Nanobody recognition of an antibiotic biosynthesis monooxygenase from Burkholderiales

Target sequence: MPNASASDPAAPVFRVDKFVVPAEALPEVIAQIKRVHTILEKVPGCLRRRVLSQTGGAGEFNVINYIEWASADAIAAAVQLVQQQFEHEGFDPAAFMKQLGVRADMGFYSEV

Starting nanobody, numbered sequentially along the chain: EVQLVESGGGLVQAGGSLRLSCVASGIDLERNLLAWYRQPPGNERDWVATILLNSPTYADSVKGRFTVSRDNAKNTLYLQMNSLEPEDTATYYCWDDNNGIWGQGTLVTVSS

Modelled complex:
Amino acid sequence: MPNASASDPAAPVFRVDKFVVPAEALPEVIAQIKRVHTILEKVPGCLRRRVLSQTGGAGEFNVINYIEWASADAIAAAVQLVQQQFEHEGFDPAAFMKQLGVRADMGFYSEV
Amino acid sequence: EVQLVESGGGLVQAGGSLRLSCVASGIDLERNLLAWYRQPPGNERDWVATILLNSPTYADSVKGRFTVSRDNAKNTLYLQMNSLEPEDTATYYCWDDNNGIWGQGTLVTVSS
Repeated sequence: MPNASASDPAAPVFRVDKFVVPAEALPEVIAQIKRVHTILEKVPGCLRRRVLSQTGGAGEFNVINYIEWASADAIAAAVQLVQQQFEHEGFDPAAFMKQLGVRADMGFYSEV
Repeated sequence: EVQLVESGGGLVQAGGSLRLSCVASGIDLERNLLAWYRQPPGNERDWVATILLNSPTYADSVKGRFTVSRDNAKNTLYLQMNSLEPEDTATYYCWDDNNGIWGQGTLVTVSS
């Protein structure tokens, strides 16, 4: 095993959220992800942001939210800011996904 | 059915300690980004601590006094609160960022 101590708080962390989005909901879901990315542009340690659409393959996930973070500490700061903005806007992400029929598989990864 | 249930709140004298628990059902907490927030009376909800795997992060106001941890066998998130101050009085909530859900909250009252 190449690294038994993969939980280094100073190591880069990759957030990869995979979605199954009904065709009619695609524009609204992508727009919402991009609105969150605008918030994240201001967060120190948010190194890279991508919204990806499936162009091939047999996988079920047709939209990916990809975010590269400098450290786990940077993620904590970002979650606080995004949650604060959602509360001010009255936005409920779980209700949003349920109403649009979106399924999500959200995860965090480290480079090996 | 996915639920988070907090417990362990109560009345405690300044300088005392409490341990809060957040038990999850319907989801596995091990790999999720989890957080504690608190809402002081008459105020907005404030971030307290976040944990991703073994990587905790704390608000400045609680560093050195509070410790967040997770027991994967019991599917439970903990908040150990030491050296409590009256300013720590609040309803404490756990948050699972991966699922976008809150617990119901547990009230902590710190008397002088």

All structures, and the effect of every mutation, were inferred from computed predictions rather than measured.

(1) L53->M/N98->L gave a predicted gain and became the working design. In CDR2, L53 had no consistent partner, whereas methionine reached target V13. In CDR3, N98 had hydrogen-bonded to the backbone of target M106; leucine gave up that bond to lie against target R15, M106, G107 and F108. Covering these strand residues with nonpolar side chains probably helped, although this variant did not separate the mutations.

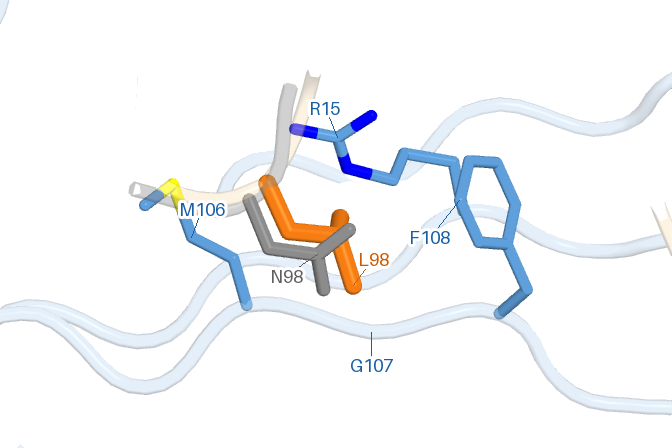
N98->L beside target R15, M106, G107 and F108, with the old side chain in gray, the new one in orange and target residues in blue. The close-ups each come from a single predicted structure, whose polar contacts are dashed; the text follows the consensus of the predictions, so the two can differ.

(2) D97->N was predicted to strengthen binding and was kept. The salt bridge from this CDR3 position to target R15 became a hydrogen bond, while contact with target V79 persisted. Elsewhere, binder S55 met target P9, binder L33 left target I75, and binder T57 lost its hydrogen bond to target D73. A neutral amide may have satisfied the arginine at a lower cost of burial than a carboxylate.

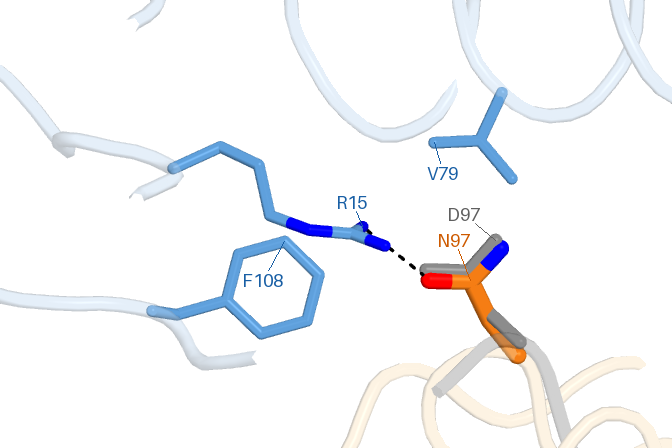
D97->N with target R15, V79 and F108.

(3) With L52->I/T57->N, the modelled interface improved, and both CDR2 mutations were carried forward. Isoleucine touched target A72, I75 and F108, as leucine had. T57 had only grazed target D73 and A76, whereas asparagine hydrogen-bonded to the former and rested on the latter. The amide's longer reach offered a plausible explanation, though the shape of isoleucine may also have contributed.

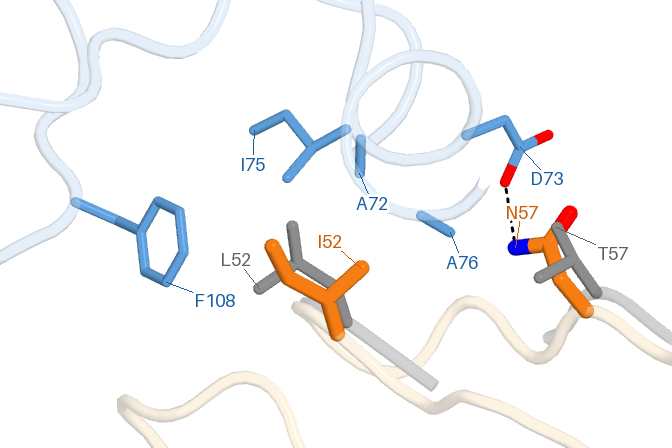
L52->I/T57->N with target A72, D73, I75, A76 and F108.

(4) M53->Y/L98->F was computed to be unfavorable and was dropped. In the working design, M53 lay against target S7, P9, V13 and A72; tyrosine retained only V13 of these and added F108. Phenylalanine kept the partners of L98 and added target R15, but binder I52 and N97 lost target A72 and V79, respectively. One or both rigid rings may have disturbed the neighboring fit.

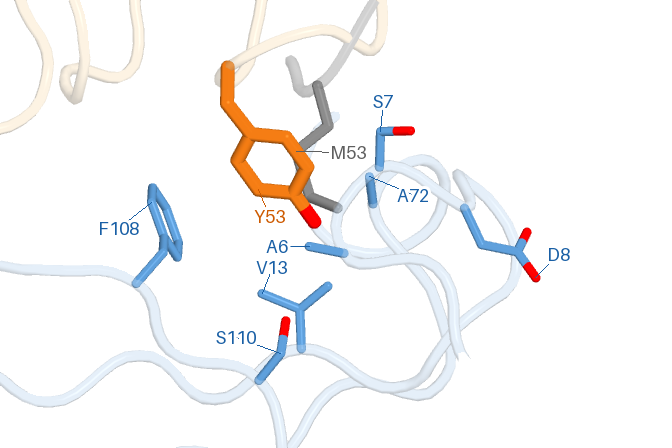
M53->Y with target S7, D8, V13, A72 and F108.

(5) L33->Q produced a large predicted loss, so leucine stayed. This CDR1 residue had sat against target V79 and F108. The variant could not be placed reliably on the target, leaving its contacts unknown, but a polar amide would be expected to suit that hydrophobic patch poorly.

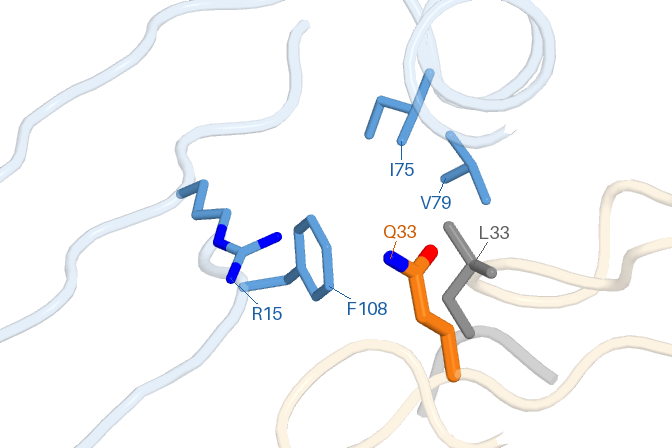
L33->Q with target R15, I75, V79 and F108.

(6) L33->M was predicted to weaken binding and was not retained. Methionine preserved the contacts with target V79 and F108 and extended to I75 and A76, while binder N97 lost touch with target V79. The longer, more flexible chain may have intruded on its neighbor, suggesting that shape mattered here as well as hydrophobicity.

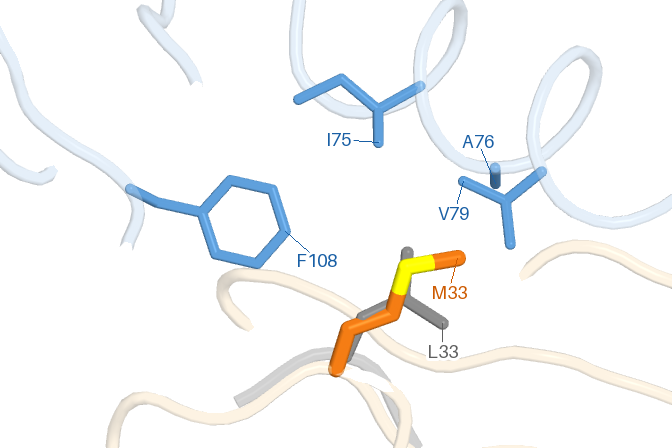
L33->M with target I75, A76, V79 and F108.

(7) With S55->T/W95->L, the modelled interface deteriorated sharply, and the working design stood. In CDR2, threonine kept the serine's hydrogen bond to target D73 but not its contact with P9. In CDR3, tryptophan had spanned target V79 and Q83, whereas leucine reached only Q83. Binder T50 also lost target A76, and binder I52 exchanged target A72 and F108 for A76. Removing the broad indole or adding a methyl branch could have shifted the packing along the helix.

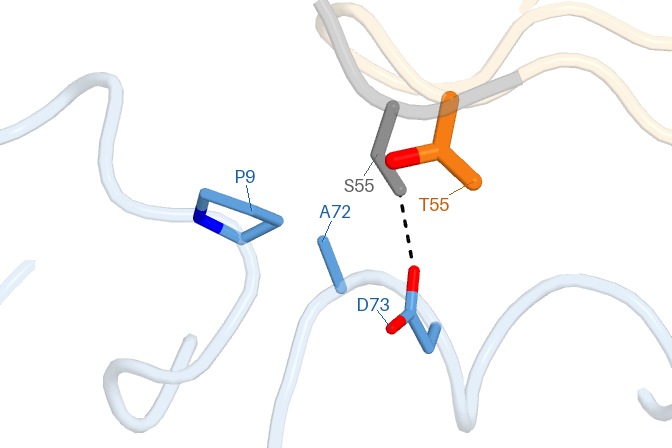
S55->T with target P9, A72 and D73.

(8) E30->G/I52->L brought a predicted loss and was set aside. Position 30 in CDR1 made no lasting target contact in either form, and both isomers at position 52 met target A72, I75 and F108. The contacts did not explain the result.

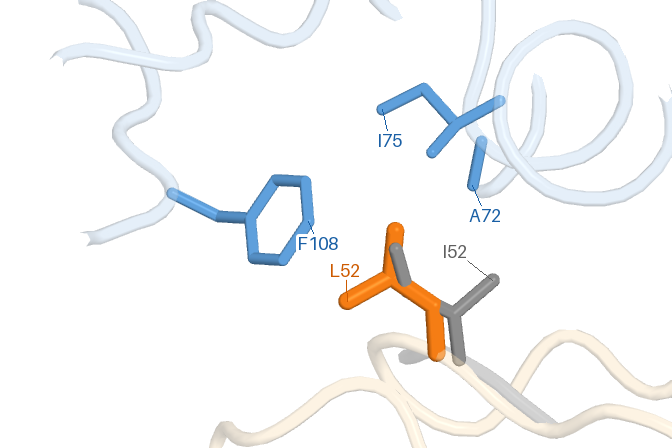
I52->L with target A72, I75 and F108.

(9) L98->D was computed to be strongly unfavorable and was discarded. Aspartate formed a salt bridge with target R15 and still touched M106, but lost the leucine's contacts with target G107 and F108. Binder N97 also lost its hydrogen bond to that arginine. The new ion pair apparently could not repay the lost packing and the cost of desolvating a charge.

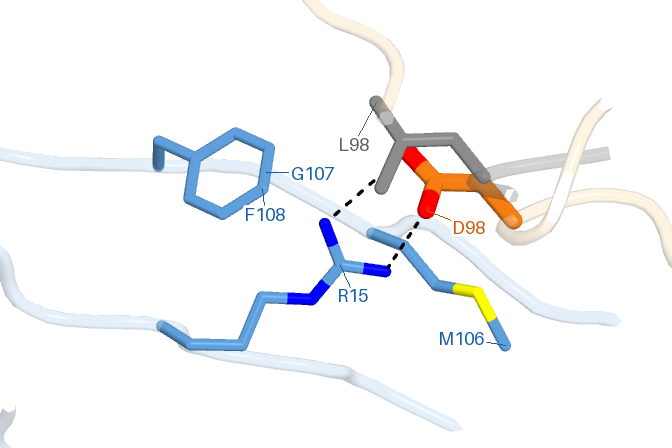
L98->D with target R15, M106, G107 and F108.

(10) L98->N, a return to the starting residue, was predicted to weaken binding, and leucine remained. Asparagine recovered its hydrogen bond to the backbone of target M106 and touched F108 but not G107, while binder N57 lost its bond to target D73. This single mutation isolated the value of leucine, probably its nonpolar coverage of the strand.

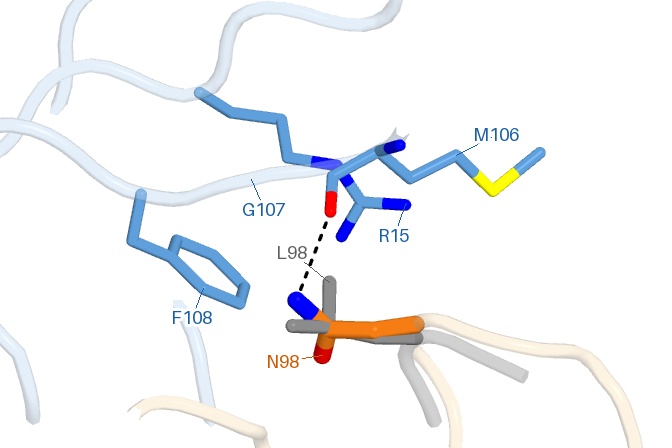
L98->N with target R15, M106, G107 and F108.

(11) G100->L yielded a predicted gain and joined the working design. Glycine had made no stable target contact from this CDR3 position, whereas leucine reached target P93, A94 and M106. It probably buried additional hydrophobic surface, with no apparent sacrifice of existing contacts.

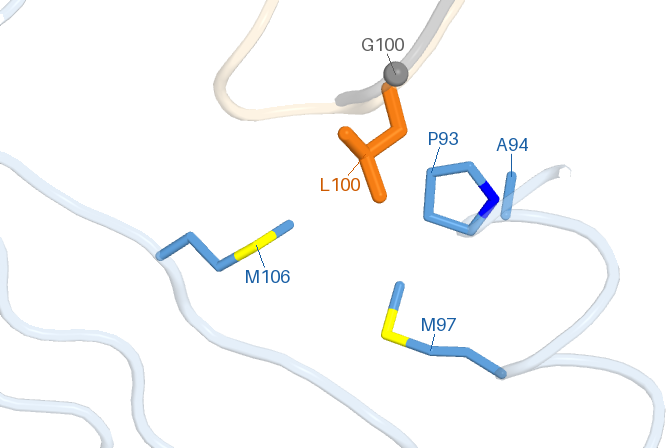
G100->L with target P93, A94, M97 and M106.

(12) L33->F/N97->D was predicted to weaken binding greatly and was not adopted. Phenylalanine added target I75 to the leucine's partners, V79 and F108. Aspartate, still against target V79, engaged R15 through a salt bridge and a backbone hydrogen bond. Binder L100 gained target M97, but binder M53 and W95 lost target P9 and V79, respectively. Ring bulk, the restored charge or both may have been responsible, consistent with variants 2 and 6.

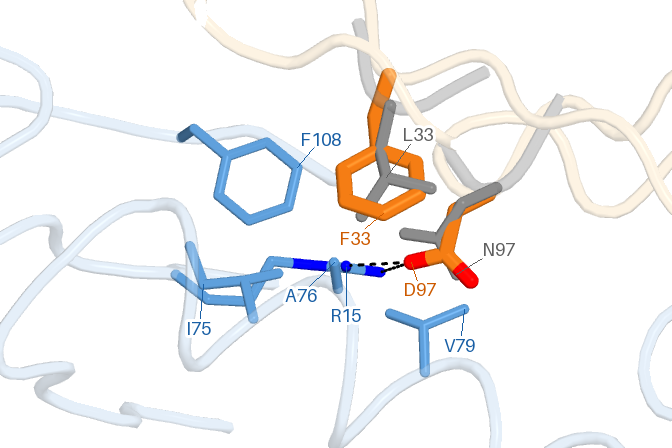
L33->F/N97->D with target R15, I75, A76, V79 and F108.

(13) M53->N/N97->E led to a large predicted loss, leaving the working design unchanged. Methionine had lain across target S7, D8, P9, V13 and A72, whereas asparagine merely brushed A72. Glutamate made a salt bridge with target R15 in place of the hydrogen bond, and binder L98 gained contact with that arginine, but binder W95 lost target V79 and Q83. Once again an ion pair accompanied poorer packing, though neither mutation could be blamed alone.

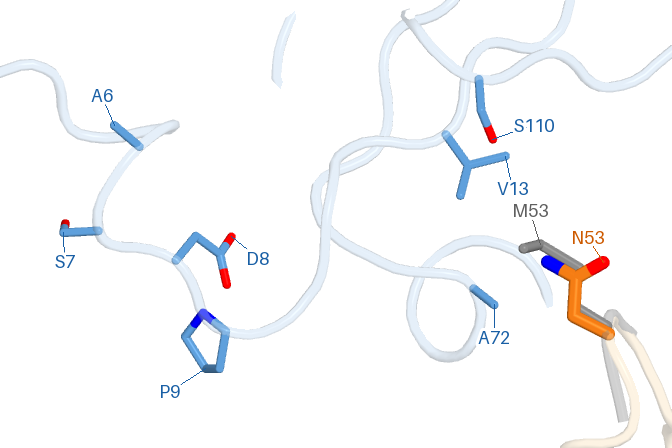
M53->N with target S7, D8, P9, V13 and A72.

(14) L29->V/N99->S was computed to be roughly neutral and was not carried forward. Neither position 29 in CDR1 nor position 99 in CDR3 engaged the target consistently, before or after, which probably explained the tolerance.

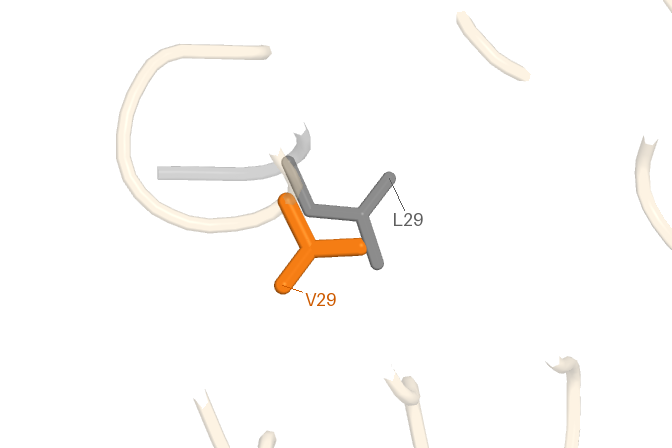
L29->V, with no target residue near enough to be drawn.

(15) N54->E left predicted binding essentially unchanged, and asparagine was retained. Neither side chain at this CDR2 position had a regular target partner. The adjacent binder M53 lost target P9, apparently at little cost.

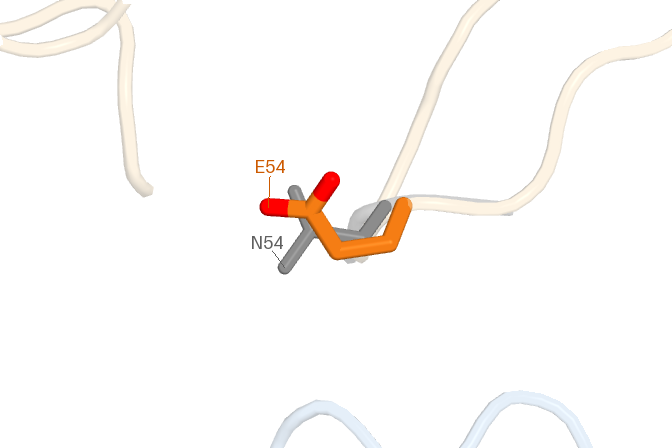
N54->E, with no target residue close enough to appear.

(16) With M53->R/N57->T, the modelled interface deteriorated, and neither mutation was kept. Arginine retained target V13 and A72 and hydrogen-bonded to target S110 and the backbone of A6, but abandoned the methionine's contacts with target S7, D8 and P9. Threonine lost the asparagine's bond to target D73 and only skimmed that residue and A76. The new polar bonds seemingly failed to offset the losses at one or both positions.

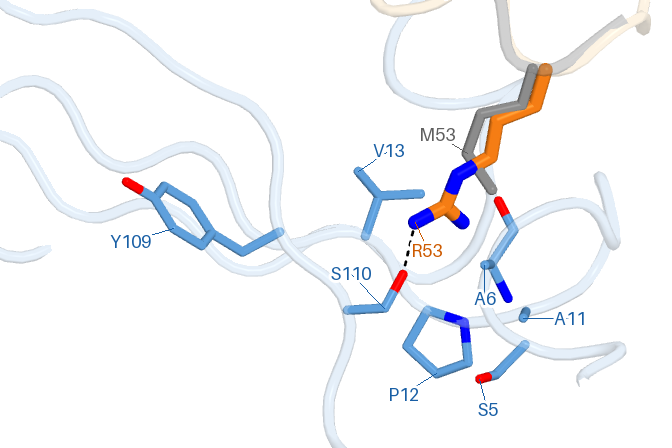
M53->R with target A6, P12, V13, Y109 and S110.

The best design overall was variant 11, which carried L52->I/L53->M/T57->N/D97->N/N98->L/G100->L. It showed a large predicted gain over the starting nanobody, and its interface was modelled with confidence.

Final sequence: EVQLVESGGGLVQAGGSLRLSCVASGIDLERNLLAWYRQPPGNERDWVATIIMNSPNYADSVKGRFTVSRDNAKNTLYLQMNSLEPEDTATYYCWDNLNLIWGQGTLVTVSS

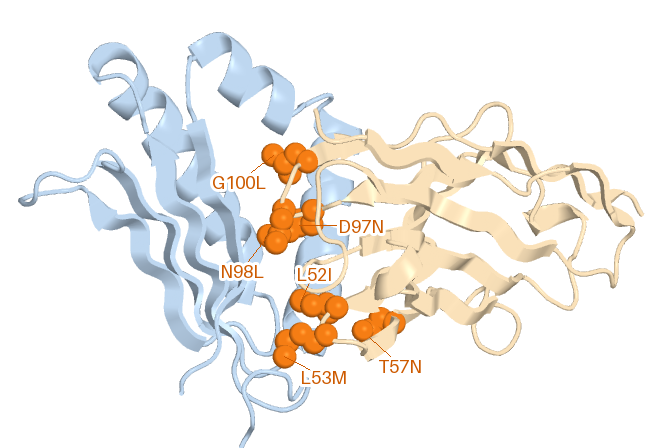
The whole final complex, with the target in pale blue, the binder in pale orange and the side chains that differ from the start as orange spheres.

The predictions favored a binder that covered the target's nonpolar surface with aliphatic side chains of suitable shape. Binder L33 and I52 met target F108 and the adjacent helix, binder L98 covered the target strand from M106 to F108, and binder L100 extended to target P93 and A94. Binder M53 lay along the target's N-terminal loop, and binder W95 spanned target V79 and Q83, while framework residues Y37, R45 and W47 lined the same helix. The favored polar partners were neutral: binder N97 for target R15, and binder S55 and N57 for target D73. Single mutations supported the choices at binder positions 33, 97, 98 and 100, whereas those at 52, 53, 55, 57 and 95 rested on paired mutations.

The predictions disfavored acidic residues at binder positions 97 and 98 despite their salt bridges to target R15, polar replacements for L33 or L98, and methionine at 33. With less certain attribution, they also disfavored aromatic rings at 33, 53 or 98, asparagine or arginine at 53, and leucine at 95. Added contacts generally brought no predicted benefit when they came at the expense of the established packing.